# Reshaping a minibinder against ATP synthase subunit delta

The starting design was a 63-residue, two-helix minibinder set against ATP synthase subunit delta from Hyphomicrobiales. Every structure and binding effect described here was computed, not measured.

Target sequence: MTAGVERDLLGFEALLKESADLNRLVKSPVFSAEEQLNAISALLDKAGISGLAANFMKLAARNRRLFVLPSMIASFRAQVAERRGEQTAEVISASPLSDDHVAALKEALSASTGKTVTVAAHVDPKLLGGLVVKVGSRMIDASLRTKLNSLKFAMKEVG

Starting design: SREAEKRAYQQRMLALLQRRADLYRELAASSSRRESAEIRDAIWYTTIKMVMVLYSYQLRFMQ

Folding the sequences together gives this model.
Amino acid sequence: MTAGVERDLLGFEALLKESADLNRLVKSPVFSAEEQLNAISALLDKAGISGLAANFMKLAARNRRLFVLPSMIASFRAQVAERRGEQTAEVISASPLSDDHVAALKEALSASTGKTVTVAAHVDPKLLGGLVVKVGSRMIDASLRTKLNSLKFAMKEVG
Amino acid sequence: SREAEKRAYQQRMLALLQRRADLYRELAASSSRRESAEIRDAIWYTTIKMVMVLYSYQLRFMQ
Repeated sequence: MTAGVERDLLGFEALLKESADLNRLVKSPVFSAEEQLNAISALLDKAGISGLAANFMKLAARNRRLFVLPSMIASFRAQVAERRGEQTAEVISASPLSDDHVAALKEALSASTGKTVTVAAHVDPKLLGGLVVKVGSRMIDASLRTKLNSLKFAMKEVG
Repeated sequence: SREAEKRAYQQRMLALLQRRADLYRELAASSSRRESAEIRDAIWYTTIKMVMVLYSYQLRFMQ
């Protein structure tokens, strides 16, 4: 359960932005590691931050690394965001897709991307038939509007 | 080999295109609501397979 850790780290980051004293504590070279550890431990207790988030910050203090804590929190936030990154697949069809068809497409895309895929389905009768799928920056056109010549990348010359 | 893999994707796409074309011809010839619904279902699964072949090809061989 990483949501609690994320909340605690972002809460601490917010305190950094609001408190000049906290910023001095984490950034100033005049404090000993022991002074920093004691001060950060008292702050975490007061803020109700415990568990993995608290252990992370205390470890940073013990290793004289409190000054890098803001950038370490930013890196953790980026990693969590990447791990939570959902792939949205925008799907356009000539007629409505059944729930079973949407589920099959979602499952196939999730297996291929390794991410959780959310399908946003739309109907455009102008396609005449088939599917157009946009996944990230890629567009896959398997509509009847697509002619054999338009598939030349999949039909690149052999040899 | 990489080139043999590309050829396999291309052959699969050609087969799927032919199957989908055949299913549309069957749909146009169908006079039964039940049969037409079954044919439309087959067209959807064939089209999904086409999407996945194209997507996999792009991921593997295109930037």

The binder's second helix made most of the interface. Its Ile48, Val51, Leu54 and Tyr55 covered a hydrophobic patch formed by the target's helical Leu105 and Leu109 together with Leu131, Val133, Val135 and Ile140. At one end, binder Asp41 and Trp44 met target His101. At the other, binder Gln58 hydrogen-bonded to target Arg138 and Met139. The first helix added contacts from target Ala142 to Met155.

## Design 1: Lys6 to Trp, Arg20 to Tyr

When Lys6 to Trp and Arg20 to Tyr went into the binder, predicted affinity fell sharply. No reliable bound arrangement emerged. Lys6 had made no lasting contact, whereas Arg20 had hydrogen-bonded to the backbone of target Ala142. A rigid tyrosine may be unable to mimic arginine's flexible reach, though neither edit was tested alone. The starting design remained the parent sequence.

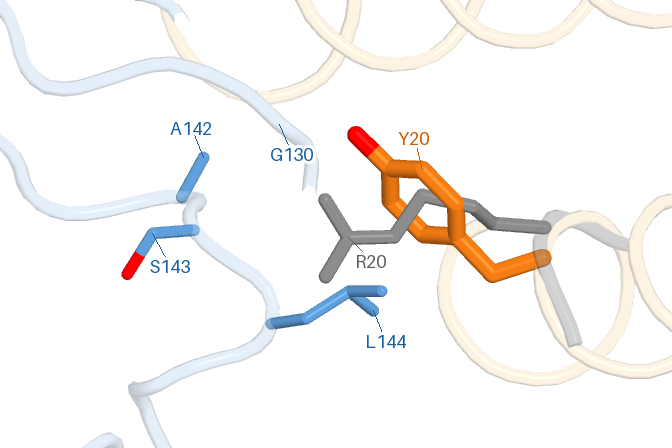
Arg20 to Tyr laid onto the parent's pose, with the old side chain gray, the new one orange and target Gly130, Ala142, Ser143 and Leu144 blue. The close-ups each come from a single predicted structure, whose polar contacts are dashed; a bond that most other predictions lack is treated as absent in the text.

## Design 2: Trp44 to Thr, Val51 to Trp, Tyr57 to Ile

Trp44 to Thr, Val51 to Trp and Tyr57 to Ile: a far worse predicted binder. It could not be placed with confidence and was dropped. Trp44 had covered the surface around target Leu97, and Tyr57 had touched target Phe153. Val51 had nestled among target Leu131, Val133 and Ile140, where a bulky tryptophan plausibly had no room.

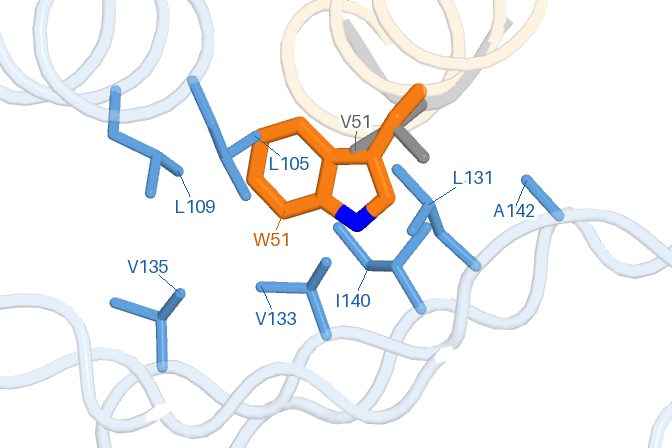
Val51 to Trp, with target Leu105, Leu109, Leu131, Val133 and Ile140.

## Design 3: Asp41 to Tyr, Met52 to Tyr

In the Asp41 to Tyr and Met52 to Tyr variant, predicted recognition of the target about equalled that of the parent sequence. Position 41 lost its hydrogen bond to target His101, while position 52 kept target Ala108 and traded Leu109 for Ala111. New hydrogen bonds, from binder Arg20 to the target Ser143 backbone and binder Ser56 to target Ser112, may have compensated. Neither edit was kept.

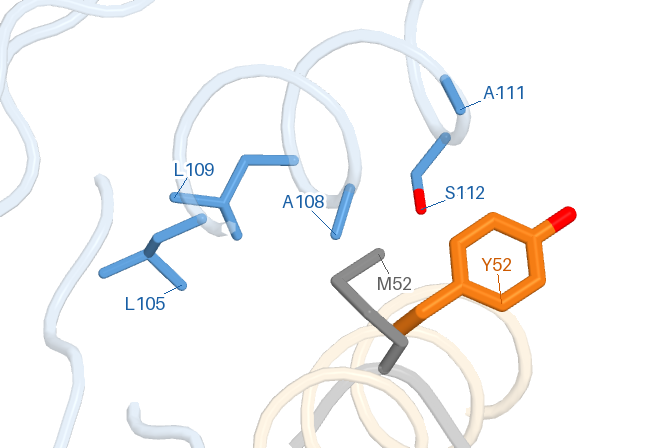
Met52 to Tyr, with target Ala108, Leu109, Ala111 and Ser112.

## Design 4: Gln10 to Glu, Trp44 to Arg, Met62 to Leu

With Gln10 to Glu, Trp44 to Arg and Met62 to Leu in the binder, computed affinity rose. Arg44 gave up tryptophan's contact with target Ser93, but still lay against Leu97, His101 and Leu131 and added a hydrogen bond to Ser95. A greasy stem with a polar tip may suit this mixed surface, though the gain cannot be assigned to one edit.

Position 10 lost its hydrogen bond to the target Ala154 backbone, Leu62 preserved the binder's backbone bond to target Arg138, and binder Tyr57 shifted from target Phe153 to Met155. This design became the parent sequence.

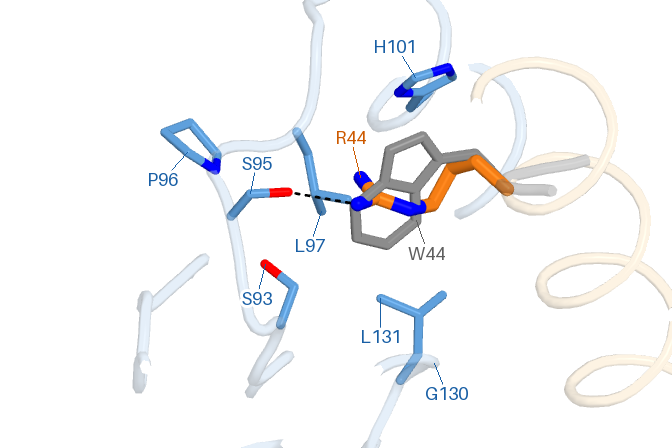
Trp44 to Arg, with target Ser93, Ser95, Leu97, His101 and Leu131.

## Design 5: Leu14 to Gln, Arg44 to Thr

Leu14 to Gln and Arg44 to Thr: a better predicted binder. Thr44 retained only target His101, giving up Ser95, Leu97 and Leu131, and position 14 merely grazed target Lys152 before and after. These contacts do not explain the gain. Both edits were carried forward, and the result suggested that Thr44 had not been the main problem in design 2.

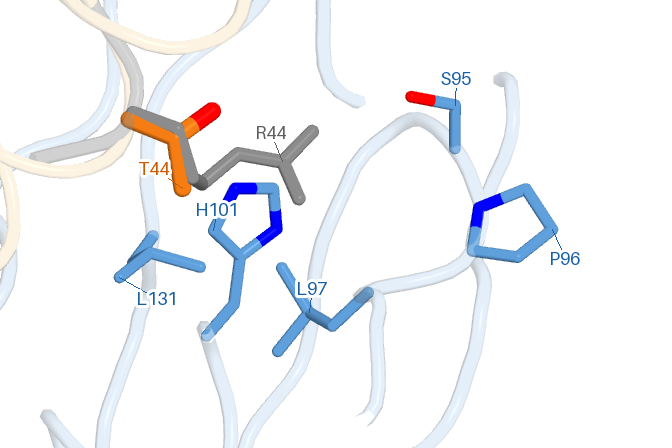
Arg44 to Thr, with target Ser95, Leu97, His101 and Leu131.

## Design 6: Met13 to Tyr, Met52 to Gly

In the Met13 to Tyr and Met52 to Gly variant, modelled recognition improved over the parent sequence. Met13 had rested on target Met155, but Tyr13 found no regular partner. Met52 had leaned on target Ala108, while Gly52 only brushed Ala108 and Ser112.

Elsewhere, binder Tyr55 gained a hydrogen bond to target Gln87, while binder Leu17, Met50 and Ser56 lost interactions with target Leu148, Ala142 and Ser112, respectively. Removing the side chain at 52 may have let the helix settle differently, but that edit was not isolated. This became the new parent sequence.

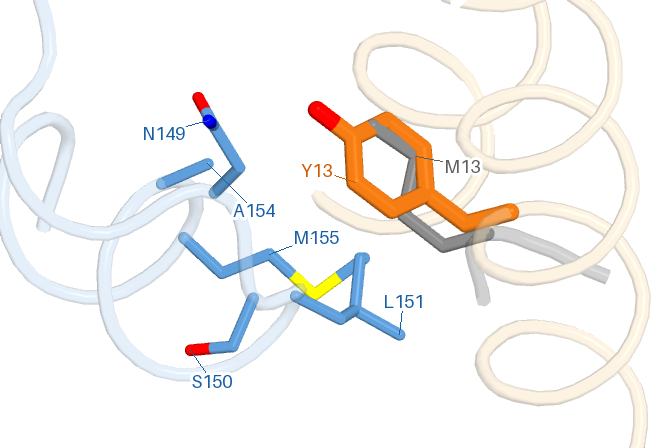
Met13 to Tyr, with target Leu151, Ala154 and Met155.

## Design 7: Tyr13 to Ile, Leu62 to His

When Tyr13 to Ile and Leu62 to His were introduced, predicted affinity held about level. Ile13 picked up a hydrophobic contact with target Leu151. His62 kept the hydrogen bond to target Arg138, probably because it came from the binder's backbone, which methionine, leucine and histidine all share. The parent sequence stayed unchanged.

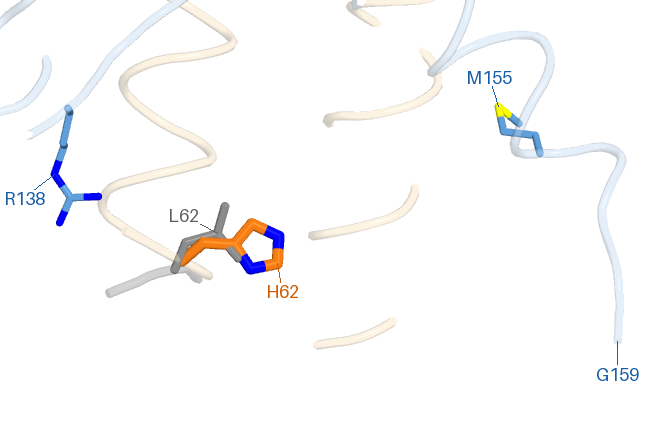
Leu62 to His, with target Arg138, Met155 and Gly159.

## Design 8: Ile48 to Arg, Leu54 to Tyr

Ile48 to Arg and Leu54 to Tyr: a much worse binder in the prediction. No trustworthy complex was obtained. Ile48 had fitted against target His101, Ala104 and Leu105, and Leu54 against target Ile140. Burying a charge at the first site or crowding a ring into the second could each have disrupted the hydrophobic face. Both edits were discarded.

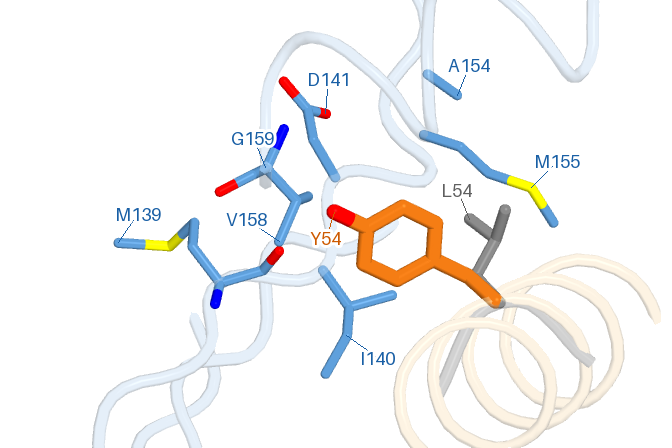
Leu54 to Tyr laid onto the parent's pose, with target Met139, Ile140, Asp141 and Met155.

## Design 9: Val51 to Arg, Gly52 to Met, Leu62 to Trp

In the variant with Val51 to Arg, Gly52 to Met and Leu62 to Trp, computed recognition was far poorer than in the parent sequence. Its placement was uncertain, and it was set aside. Methionine had been accommodated at 52 earlier, and Leu62 had bonded through its backbone. The likeliest culprit was therefore Arg51, which brought a long, charged side chain to valine's seat among target Leu105, Leu131, Val133 and Ile140.

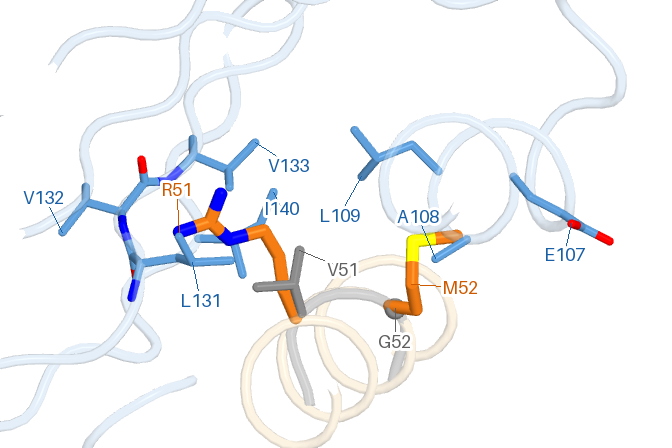
Val51 to Arg and Gly52 to Met laid onto the parent's pose, with target Ala108, Leu109, Leu131, Val133 and Ile140.

## Design 10: Tyr24 to Gln, Tyr55 to Ile

Putting Tyr24 to Gln and Tyr55 to Ile into the binder lowered predicted affinity steeply. Gln24 still met target Leu144, as tyrosine had. Tyr55 had hydrogen-bonded to target Gln87 and spanned Leu109, Ser112, Thr113, Val135, Arg138 and Ile140, but Ile55 reached only Ser112 and Ile140.

Binder Gln58 also lost its hydrogen bonds to target Arg138 and Met139, and binder Val51 parted from target Leu131. New contacts elsewhere did not make up the difference. Isoleucine probably lacked the reach and polar tip this site favored, and neither edit was retained.

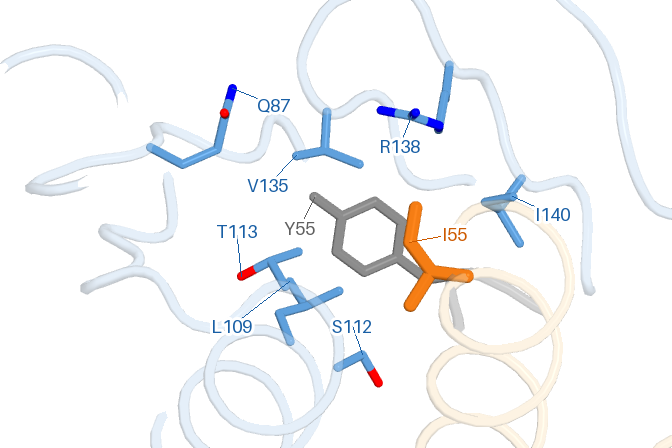
Tyr55 to Ile, with target Gln87, Leu109, Ser112, Val135, Arg138 and Ile140.

## Design 11: Glu10 to Lys, Leu17 to Lys, Leu62 to Glu

Glu10 to Lys, Leu17 to Lys and Leu62 to Glu: a far weaker predicted binder. It yielded no dependable bound structure and was dropped. The parent's contacts offer little explanation, since Glu10 and Leu17 had no steady partners and Leu62 held target Arg138 through its backbone. The altered charges may have disturbed the binder's own fold.

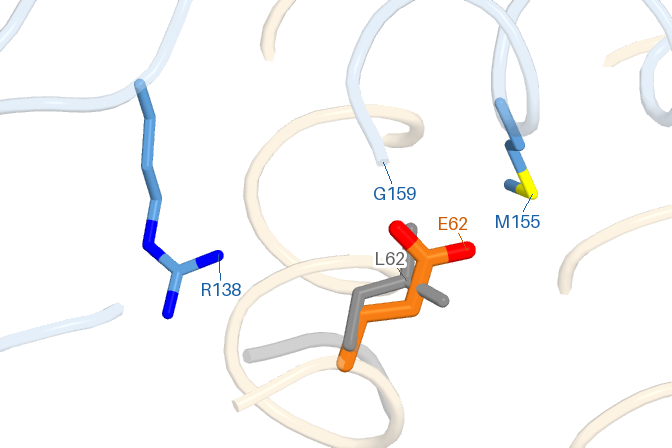
Leu62 to Glu laid onto the parent's pose, with target Arg138, Met155 and Gly159.

## Design 12: Ser56 to Asp, Tyr57 to Phe

In the Ser56 to Asp and Tyr57 to Phe variant, predicted recognition roughly matched the parent sequence. Asp56 turned a glancing contact with target Ser112 into a hydrogen bond. Phe57 settled against target Met155 and Val158, where Tyr57 had been unengaged. These added contacts brought no clear benefit, so the parent sequence stood.

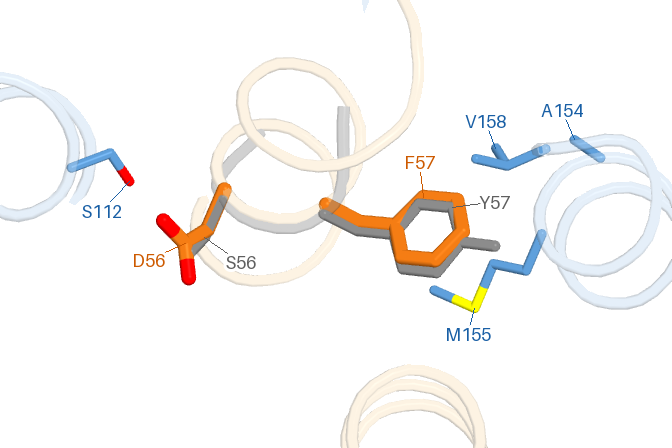
Tyr57 to Phe and Ser56 to Asp, with target Ser112, Ala154, Met155 and Val158.

## Design 13: Tyr24 to Gln, Tyr55 to Asn

When Tyr24 to Gln and Tyr55 to Asn went in, computed affinity dropped heavily. The binder had no convincing position on the target, and the edits were rejected. Gln24 had preserved the target Leu144 contact in design 10, so suspicion fell more on Asn55. It was probably too short and polar to cover target Leu109, Val135 and Ile140 as the ring had.

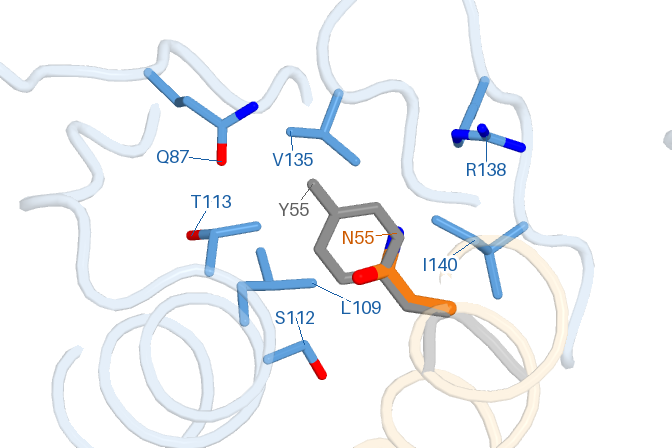
Tyr55 to Asn laid onto the parent's pose, with target Gln87, Leu109, Val135 and Ile140.

## Design 14: Gln58 to Tyr, Leu59 to Ser

Gln58 to Tyr and Leu59 to Ser: a worse predicted binder. Tyr58 hydrogen-bonded to target Arg138 and touched Met155, but glutamine's bond to the target Met139 backbone disappeared. So did the bonds from the binder's backbone at 58 and 62 to target Arg138. Leu59 had rested against target Ser112 and Arg138, whereas Ser59 only skimmed Ser112 and Thr113. Together the edits seem to have loosened the fit around that arginine, and they were not kept.

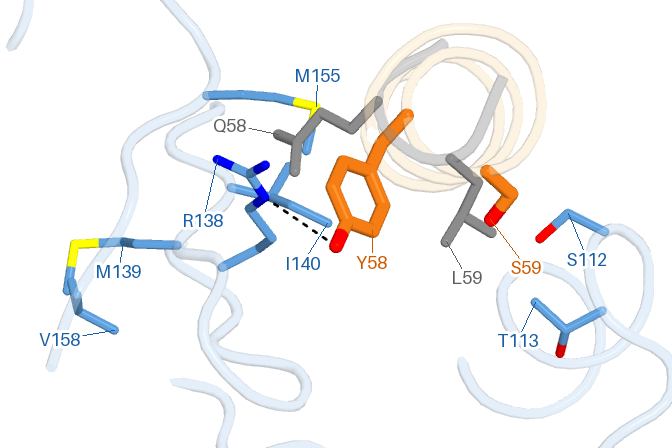
Gln58 to Tyr and Leu59 to Ser, with target Ser112, Thr113, Arg138, Met139 and Met155.

## Design 15: Tyr24 to Thr, Tyr55 to Ile

In the Tyr24 to Thr and Tyr55 to Ile variant, modelled recognition was much poorer than in the parent sequence. Thr24 scarcely reached target Leu144. As in design 10, Ile55 met only target Ser112 and Ile140, and binder Gln58 lost its hydrogen bonds. The repeated pattern pointed toward position 55, although losing Tyr24 could have contributed both times. The parent sequence was retained.

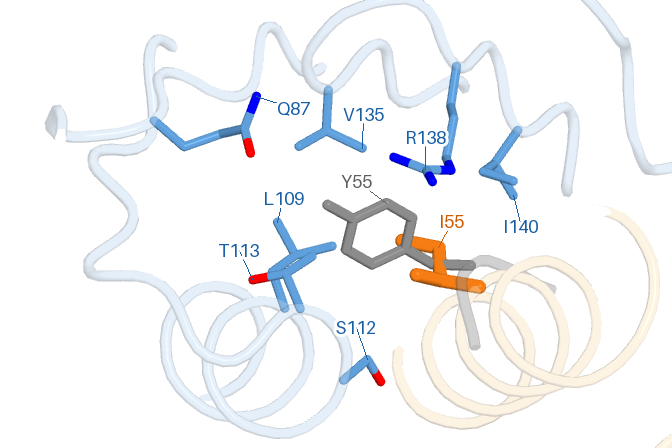
Tyr55 to Ile, with target Gln87, Ser112, Thr113, Arg138 and Ile140.

## Design 16: Ala15 to Lys, Tyr24 to Ala, Leu54 to Glu

With Ala15 to Lys, Tyr24 to Ala and Leu54 to Glu in the binder, predicted affinity fell a long way. The complex could not be modelled reliably, and the edits were dropped. Ala15 had made no regular target contact. Alanine at 24 removed the ring that had covered target Leu144, and glutamate at 54 put a charge where leucine had met target Ile140. Either loss of hydrophobic contact could have mattered.

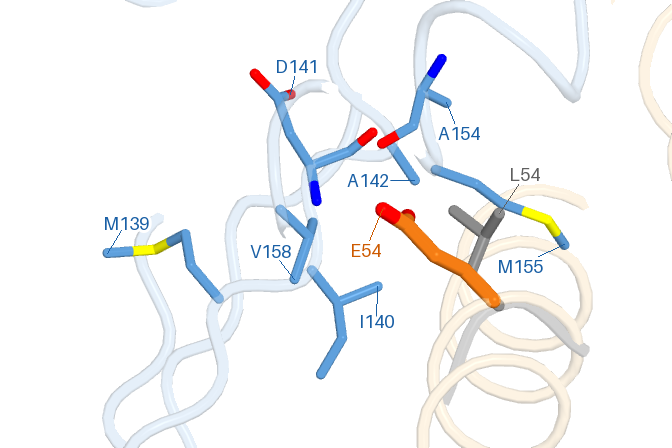
Leu54 to Glu laid onto the parent's pose, with target Met139, Ile140, Asp141 and Ala142.

## The best design

Design 6 was the best overall, with a confidently modelled interface and far better predicted binding than the start. Its net edits were Gln10 to Glu, Met13 to Tyr, Leu14 to Gln, Trp44 to Thr, Met52 to Gly and Met62 to Leu.

Final sequence: SREAEKRAYEQRYQALLQRRADLYRELAASSSRRESAEIRDAITYTTIKMVGVLYSYQLRFLQ

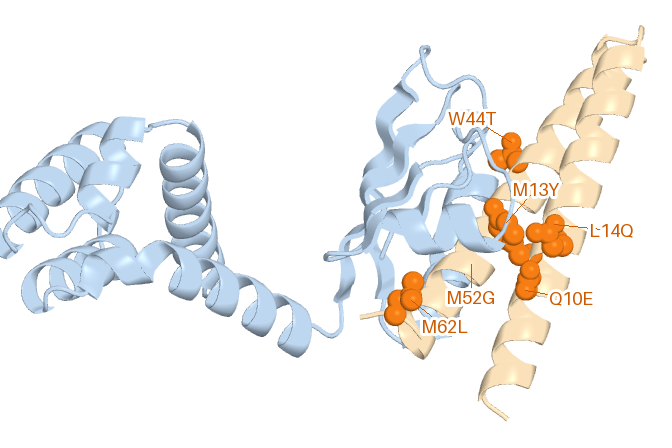
The whole final complex, with the target pale blue, the binder pale orange and side chains that differ from the start shown as orange spheres.

## What this target wants from a binder

The predictions favor a helix that presents aliphatic side chains, here Ile48, Val51 and Leu54, to target Leu105, Leu131, Val133 and Ile140. They favor tyrosine at 55, with its ring between the target's helix and strands and a hydrogen bond to target Gln87. Binder Gln58 and Leu59 complete the fit around target Arg138, while binder Arg20 and Tyr24 engage the target loop at Ala142 and Leu144.

Other binder positions appear more forgiving. Small residues sufficed at 44 and 52, leucine or histidine served at 62, and extra contacts at 13, 56 and 57 brought no evident gain.

Because edits always came in groups, the cautions about single positions are inferences. The predictions argue against charges or large rings at 48, 51 and 54, against shrinking the tyrosines at 24 and 55, and against giving up the backbone hydrogen bonds around target Arg138 and Met139.